# Mutating a minibinder against ArsD

The target is the arsenical resistance operon trans-acting repressor ArsD from Eubacterium.

Target sequence: MKVLELFEPAAIDVSDEDARVDAVIQALVNAGETVKRYDIIGMKKDFAENEMVENLLDAEGPEVLPITLIDGVLVKQGGYPSNTEIANWFGITEDTIAACCRASGKGCGSCGGCGGKHES

Starting binder sequence: SEEARRTRELEARLRRALADFRAAIESVRPGEPEKLRKPAYRAWMALLQLGVESVPDPPHPDFFSNPTIAEARDYLGELEEAFREWLRAQ

The predicted pose of the binder on its target:
Amino acid sequence: MKVLELFEPAAIDVSDEDARVDAVIQALVNAGETVKRYDIIGMKKDFAENEMVENLLDAEGPEVLPITLIDGVLVKQGGYPSNTEIANWFGITEDTIAACCRASGKGCGSCGGCGGKHES
Amino acid sequence: SEEARRTRELEARLRRALADFRAAIESVRPGEPEKLRKPAYRAWMALLQLGVESVPDPPHPDFFSNPTIAEARDYLGELEEAFREWLRAQ
């Protein structure tokens, strides 16, 4: 089990990228993985307390957001992870991600409606 | 004490960050507000790390990505006032 931590800029408007990221995060959560998302404004203390994240932001500025950590290790900066990257990090298929998004309806970014019953 | 040394280091960092932010605002060209992103972030974060109870929120959620010069000038004033308040409480 891996922990994904995503340190994000503040969201202004919902974009297609935001919807895709929401959908893949939900697919990870539905698969039993742990995802923690940190907004720079609403969760500013979490930014201040993470030495690696703070050092990166101090050196390079807020343009390095979003920042993705897996088990506390920096794996990506300057952009959200792709579905392929997430699939590779967690050992799940992109088909699993797509199936979860289809079960939730449109490509709007929520897979929270994947049923409560697990099918093998 | 180690806590006193840490506090002096954080206070010195904040003074530098505020000075840098002011200098950036005073030197920025009208078409280059993105050069204010890092100085604004660093001043805000230095104030947070010092442990100031009521750190001013940025003017809007997108400020650190898309500051304007006018917004930055006003925000610097708010950060400086919060620091003065913290100094008085010490």
């Amino acid at each position: 089990m891996k922990v994904l931590e995503l340190f994000e800029p503040a969201a202004i408007d919902v974009s297609d990228e935001d919807a895709r990221v929401d959908a893949v995060i939900q697919a990870l959560v539905n698969a039993g993985e742990t995802v923690k998302r940190y907004d720079i404004i609403g969760m500013k203390k979490d930014f201040a307390e993470n030495e690696m994240v703070e050092n990166l932001l101090d050196a390079e500025g807020p343009e390095v957001l979003p920042i993705t950590l897996i088990d506390g290790v920096l794996v990506k900066q300057g952009g959200y992870p792709s579905n392929t990257e997430i699939a590779n990090w967690f050992g799940i298929t992109e088909d699993t991600i797509a199936a979860c998004c289809r079960a939730s309806g449109k490509g709007c970014g929520s897979c929270g409606g994947c049923g409560g019953k697990h099918e093998s | 004490s180690e806590e006193a040394r840490r506090t002096r280091e954080l206070e010195a960092r904040l003074r530098r960050a505020l000075a840098d932010f002011r200098a950036a605002i005073e030197s920025v060209r009208p078409g280059e507000p993105e050069k204010l992103r890092k100085p604004a972030y660093r001043a805000w974060m230095a104030l947070l790390q010092l442990g100031v109870e009521s750190v001013p929120d940025p003017p809007h959620p997108d400020f650190f990505s898309n500051p304007t010069i006018a917004e930055a000038r006003d925000y610097l004033g708010e950060l400086e006032e919060a620091f003065r308040e913290w100094l008085r409480a010490q």

All structures and effects on binding described here are computed predictions, not laboratory measurements.

## Helix 2 and the loop beyond it

The first step changes L to Q at position 48, in binder helix 2, where leucine rests against target K44. Relative to the parent sequence (the best design so far), the mutation is predicted to strongly disfavor complex formation. No reliable bound arrangement emerges, perhaps because a polar amide is a poor partner for the hydrocarbon stem of lysine.

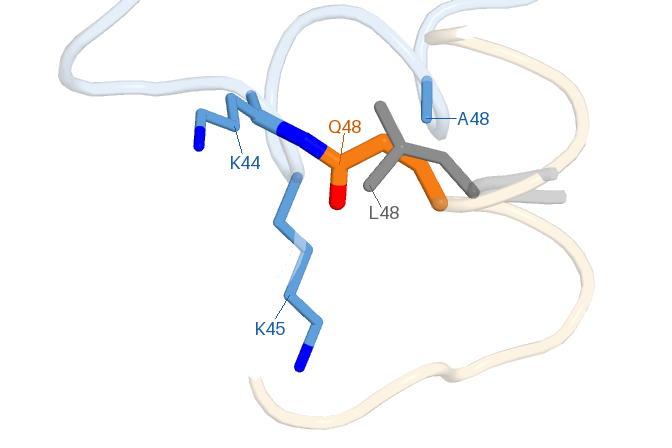
L to Q at position 48, with the old side chain gray, the new one orange, and target K44, K45 and A48 blue. Throughout, dashed lines are the polar contacts of just the one model drawn; the text goes by what most predictions agree on, which may be fewer bonds.

Next comes K to L at position 38, whose helix 2 lysine hydrogen bonds to the backbone of target A59 and lies against G61. Swapped into the parent sequence, leucine severely impairs predicted binding. The binder cannot be placed with confidence, plausibly because this side chain offers neither a charge nor a hydrogen bond donor.

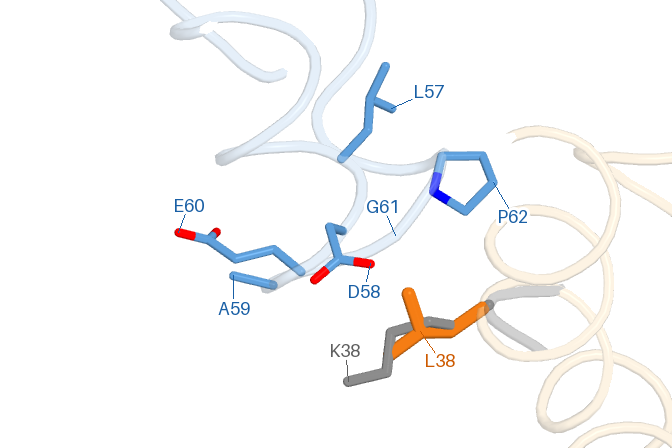
K to L at position 38, beside target L57 through P62.

Step three changes R to W at position 37, where the helix 2 arginine touches target P62 and forms a salt bridge with E63. The binder bearing tryptophan is predicted to underperform the parent sequence. Its placement is uncertain, and the missing charge pair is a likely cause.

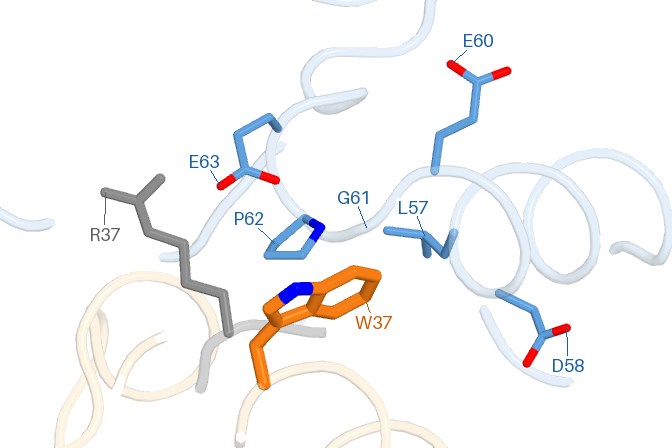
R to W at position 37, near target G61, P62 and E63.

In the binder's loop, step four changes D to T at position 62, where aspartate only grazes target I12. Under this mutation, computed affinity moves sharply downward. No dependable complex results, and so faint an original contact does not explain the drop.

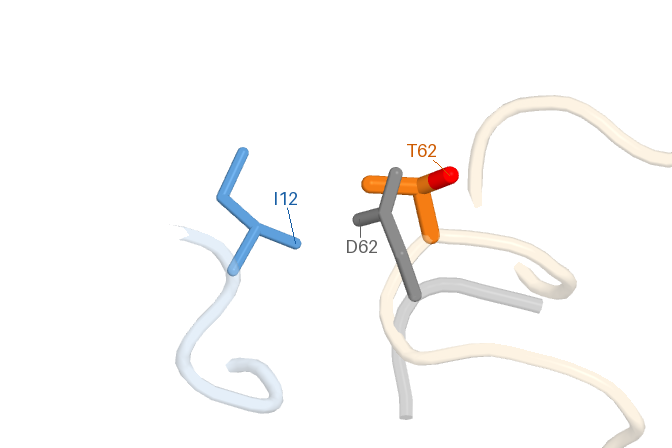
D to T at position 62, beside target I12.

Step five changes M to W at position 45, a helix 2 residue nestled against target F47, A48 and E54. The predicted outcome is a large loss of binding. The bound geometry is unresolved, but a rigid double ring may not fit where flexible methionine does.

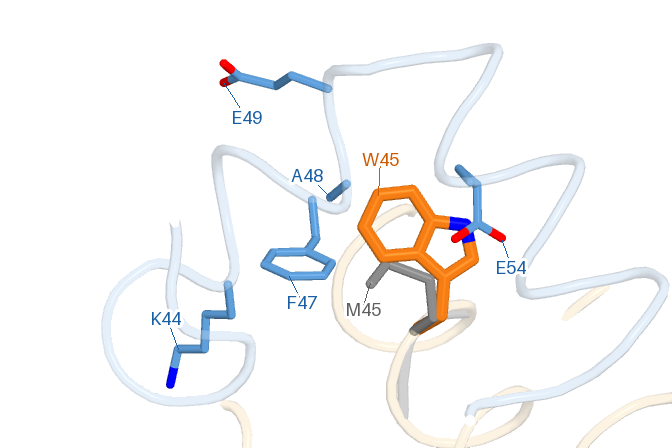
M to W at position 45, overlaid on the earlier design's pose near target F47, A48 and E54.

Step six changes D to Y at position 62, again replacing the aspartate that brushes target I12. Relative to the parent sequence, tyrosine is predicted to strongly favor complex formation. It lies along target A10, A11 and I12 and hydrogen bonds to the A11 backbone. Elsewhere, binder K38 gains contact with target E60, while binder M45 loses target F47. Given the threonine result, removing the charge seems insufficient, and reaching this nonpolar target loop probably matters too. Y62 joins the parent sequence.

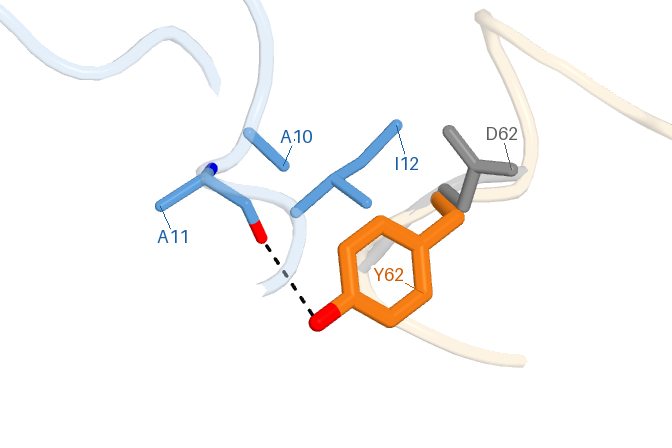
D to Y at position 62, with target A10, A11 and I12.

## Along the face of helix 2

Step seven changes K to N at position 38, where lysine now meets target E60 as well as G61 and the A59 backbone. In the parent sequence, this swap greatly impairs modelled binding. There is no trustworthy pose to inspect. Asparagine can donate hydrogen bonds, so the result suggests a need for lysine's length or its positive charge beside this acidic stretch.

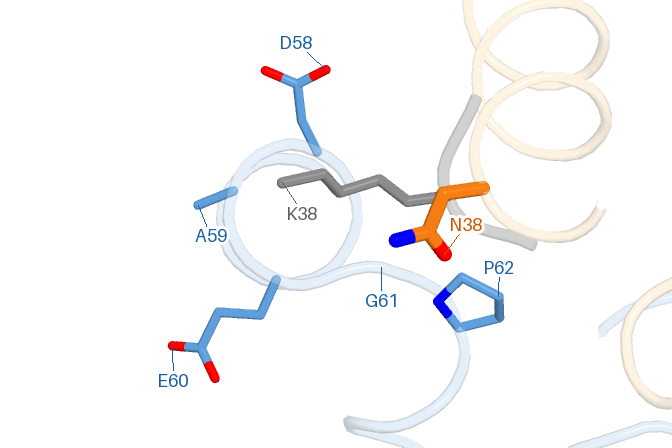
K to N at position 38, beside target D58 through P62.

Step eight changes W to I at position 44, where the helix 2 tryptophan covers target I40 and K44. The binder bearing isoleucine is expected to fall far short of the parent sequence. It finds no convincing position on the target, possibly because a small branched side chain cannot span both residues as the broad ring does.

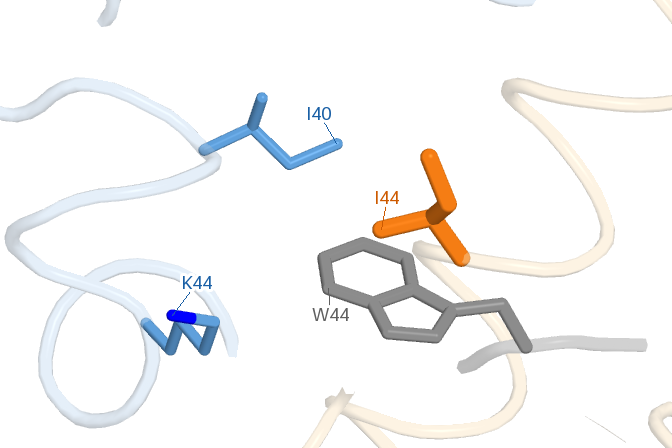
W to I at position 44, with target I40 and K44.

Step nine changes L to V at position 48, revisiting the leucine against target K44. Under this mutation, predicted affinity moves upward. Valine keeps that contact, although binder D57 loses its salt bridge to target K44 and binder Y62 loses touch with target A10. These contacts do not explain the gain, but the valine and glutamine results together suggest a site suited to a compact nonpolar group. V48 is carried forward.

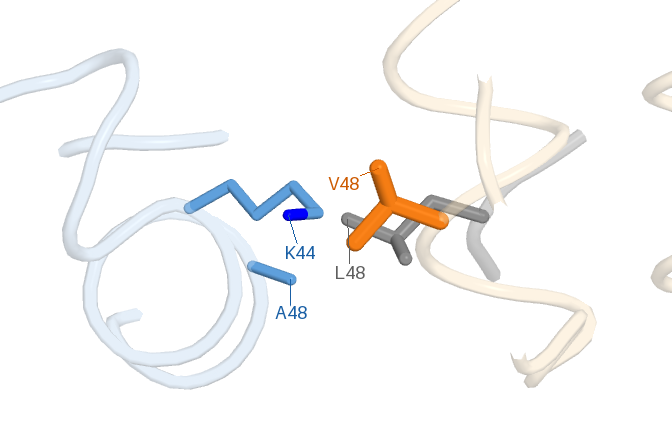
L to V at position 48, with target K44 and A48.

## Around target P62

Step ten changes S to L at position 65, a binder loop residue with no lasting target contact. The outcome is a predicted gain in binding. Leucine reaches target P9 and P62, probably burying nonpolar proline surface that little serine leaves exposed. L65 enters the parent sequence.

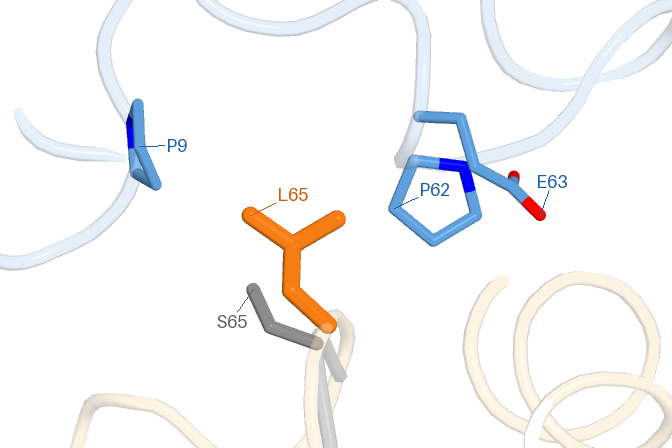
S to L at position 65, with target P9, P62 and E63.

Step eleven changes R to K at position 37, where arginine leans on target P62 and pairs with E63. Relative to the parent sequence, predicted complex formation seems essentially unaffected. Lysine preserves both contacts, including the salt bridge, and binder L65 also touches target E63. Either long, positive side chain apparently supplies what tryptophan cannot. The parent sequence keeps R37.

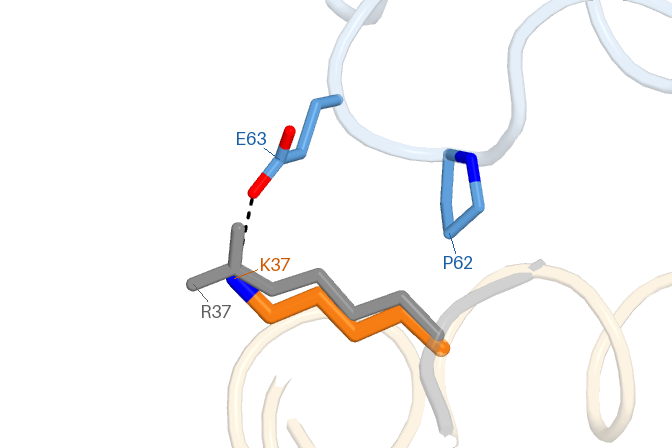
R to K at position 37, with target P62 and E63.

Step twelve changes F to K at position 64, where the loop phenylalanine sits against target I41 and P62. Swapped into the parent sequence, lysine impairs computed binding. It touches target I12 instead, and binder F63 picks up target P62 while binder L65 loses both prolines. Replacing a hydrophobic ring with a charge likely unsettles the loop's packing, and F64 stays.

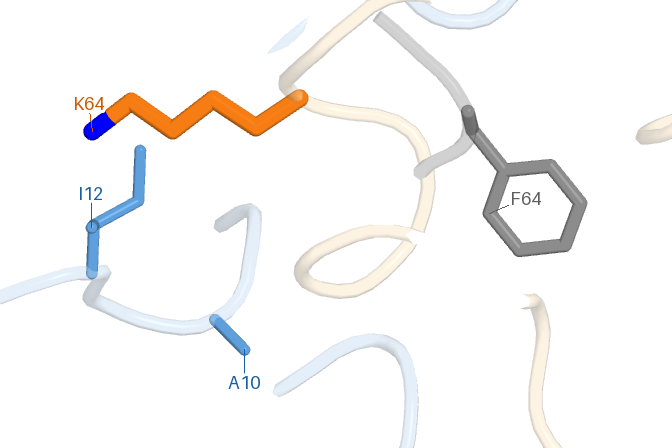
K in place of F at position 64, with the old binder overlaid on the new pose near target A10 and I12.

Step thirteen changes K to Y at position 38, replacing the lysine that bonds to the target A59 backbone and contacts E60 and G61. The binder bearing tyrosine is predicted to underperform the parent sequence by a wide margin. Tyrosine contacts target D58, E60 and G61 and hydrogen bonds to the D58 backbone, while binder R42 loses its own bond to that backbone. Competition with R42 may contribute, but the feature shared with leucine and asparagine is the absence of a positive charge. K38 is retained.

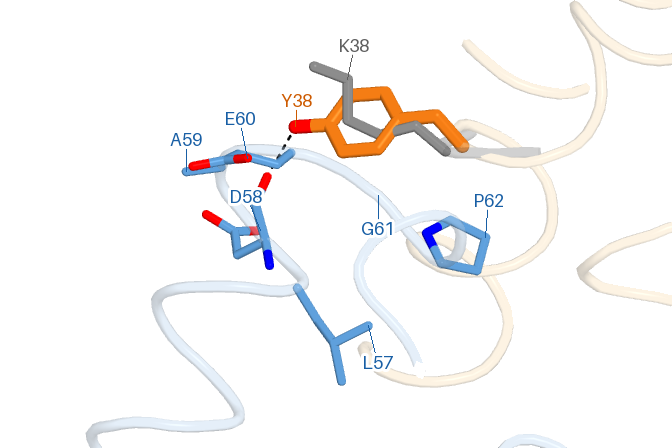
K to Y at position 38, beside target L57 through P62.

## Helix 1 and the binder loop

Step fourteen changes R to H at position 13, in helix 1, where arginine has no consistent partner on the target. Under this mutation, modelled affinity hardly moves. Histidine only skims target D58, presumably too lightly to matter, and the parent sequence keeps R13.

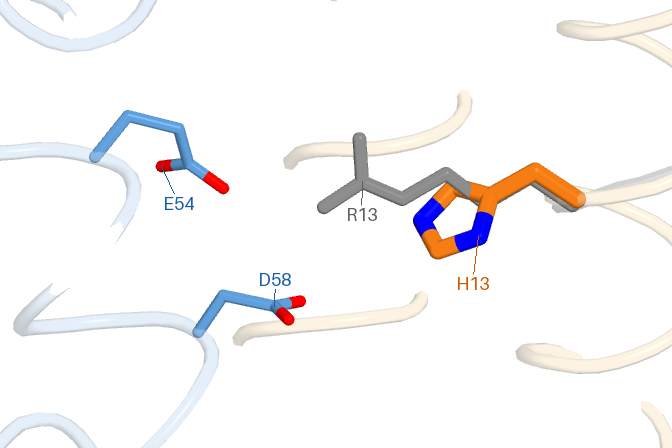
R to H at position 13, with target E54 and D58.

Step fifteen changes Y to Q at position 62, where tyrosine in the current parent sequence contacts target A10, A11 and I12. The predicted outcome is no real change in binding. Glutamine keeps only the I12 contact, so an aromatic ring appears dispensable. All four residues seen here fit a preference for an uncharged side chain long enough to settle against target I12. Y62 stays.

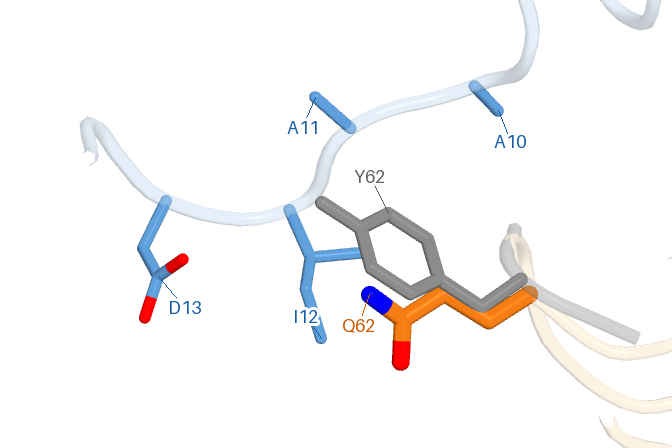
Y to Q at position 62, beside target A10 through D13.

Step sixteen changes D to E at position 57, a loop aspartate that no longer holds a steady contact with the target. Relative to the parent sequence, glutamate is predicted to leave complex formation about the same. It finds no stable partner either, so the extra length seems to add nothing, and D57 is kept.

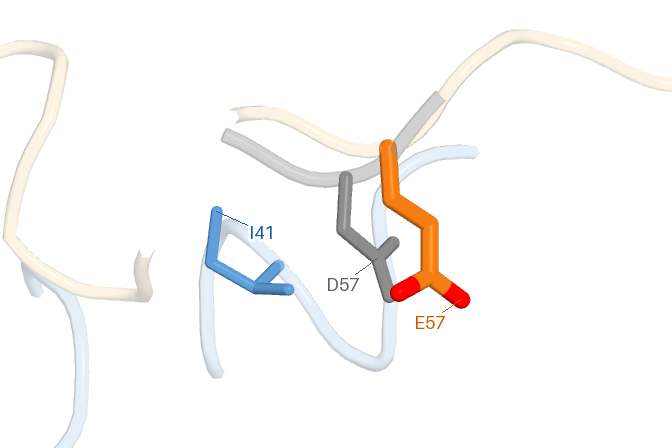
D to E at position 57, near target I41.

## The whole interface

The best design carries D to Y at position 62, L to V at position 48 and S to L at position 65. It is predicted to bind far better than the start, and its interface is modelled with confidence.

Final binder sequence: SEEARRTRELEARLRRALADFRAAIESVRPGEPEKLRKPAYRAWMALVQLGVESVPDPPHPYFFLNPTIAEARDYLGELEEAFREWLRAQ

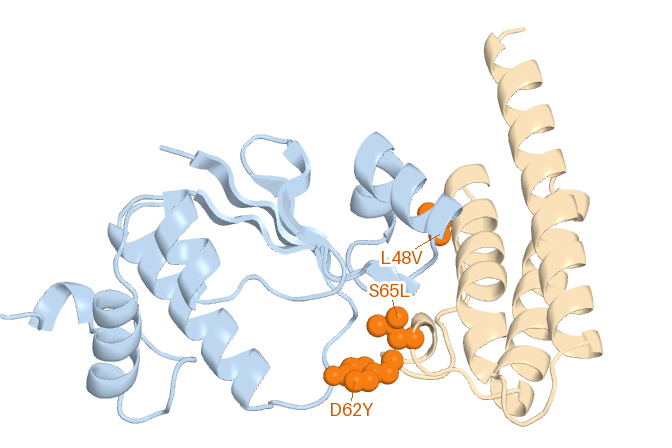
The final complex, with the target pale blue, the binder pale orange, and side chains that differ from the start as orange spheres.

Along binder helix 2, the predictions favor positive charges facing the target's acidic stretch from D58 to E63: arginine or lysine at position 37, and lysine at 38. Further along, they favor nonpolar groups of particular sizes, with broad W44 over target I40 and K44, flexible M45 against target F47 and A48, and compact V48 against target K44. Binder Y41 and P58 add packing, and binder R42 forms a salt bridge with target D58, though no mutation tests these three.

In the binder loop, the predictions favor a long uncharged residue such as tyrosine or glutamine at position 62, phenylalanine at 64, and leucine at 65 against the target's prolines. Positions 13 and 57 are indifferent to the mutations tried. The predictions argue against removing the positive charge at 37 or 38, shrinking 44, putting a bulky ring at 45, making 48 polar, leaving a short side chain at 62, or placing a positive charge at 64.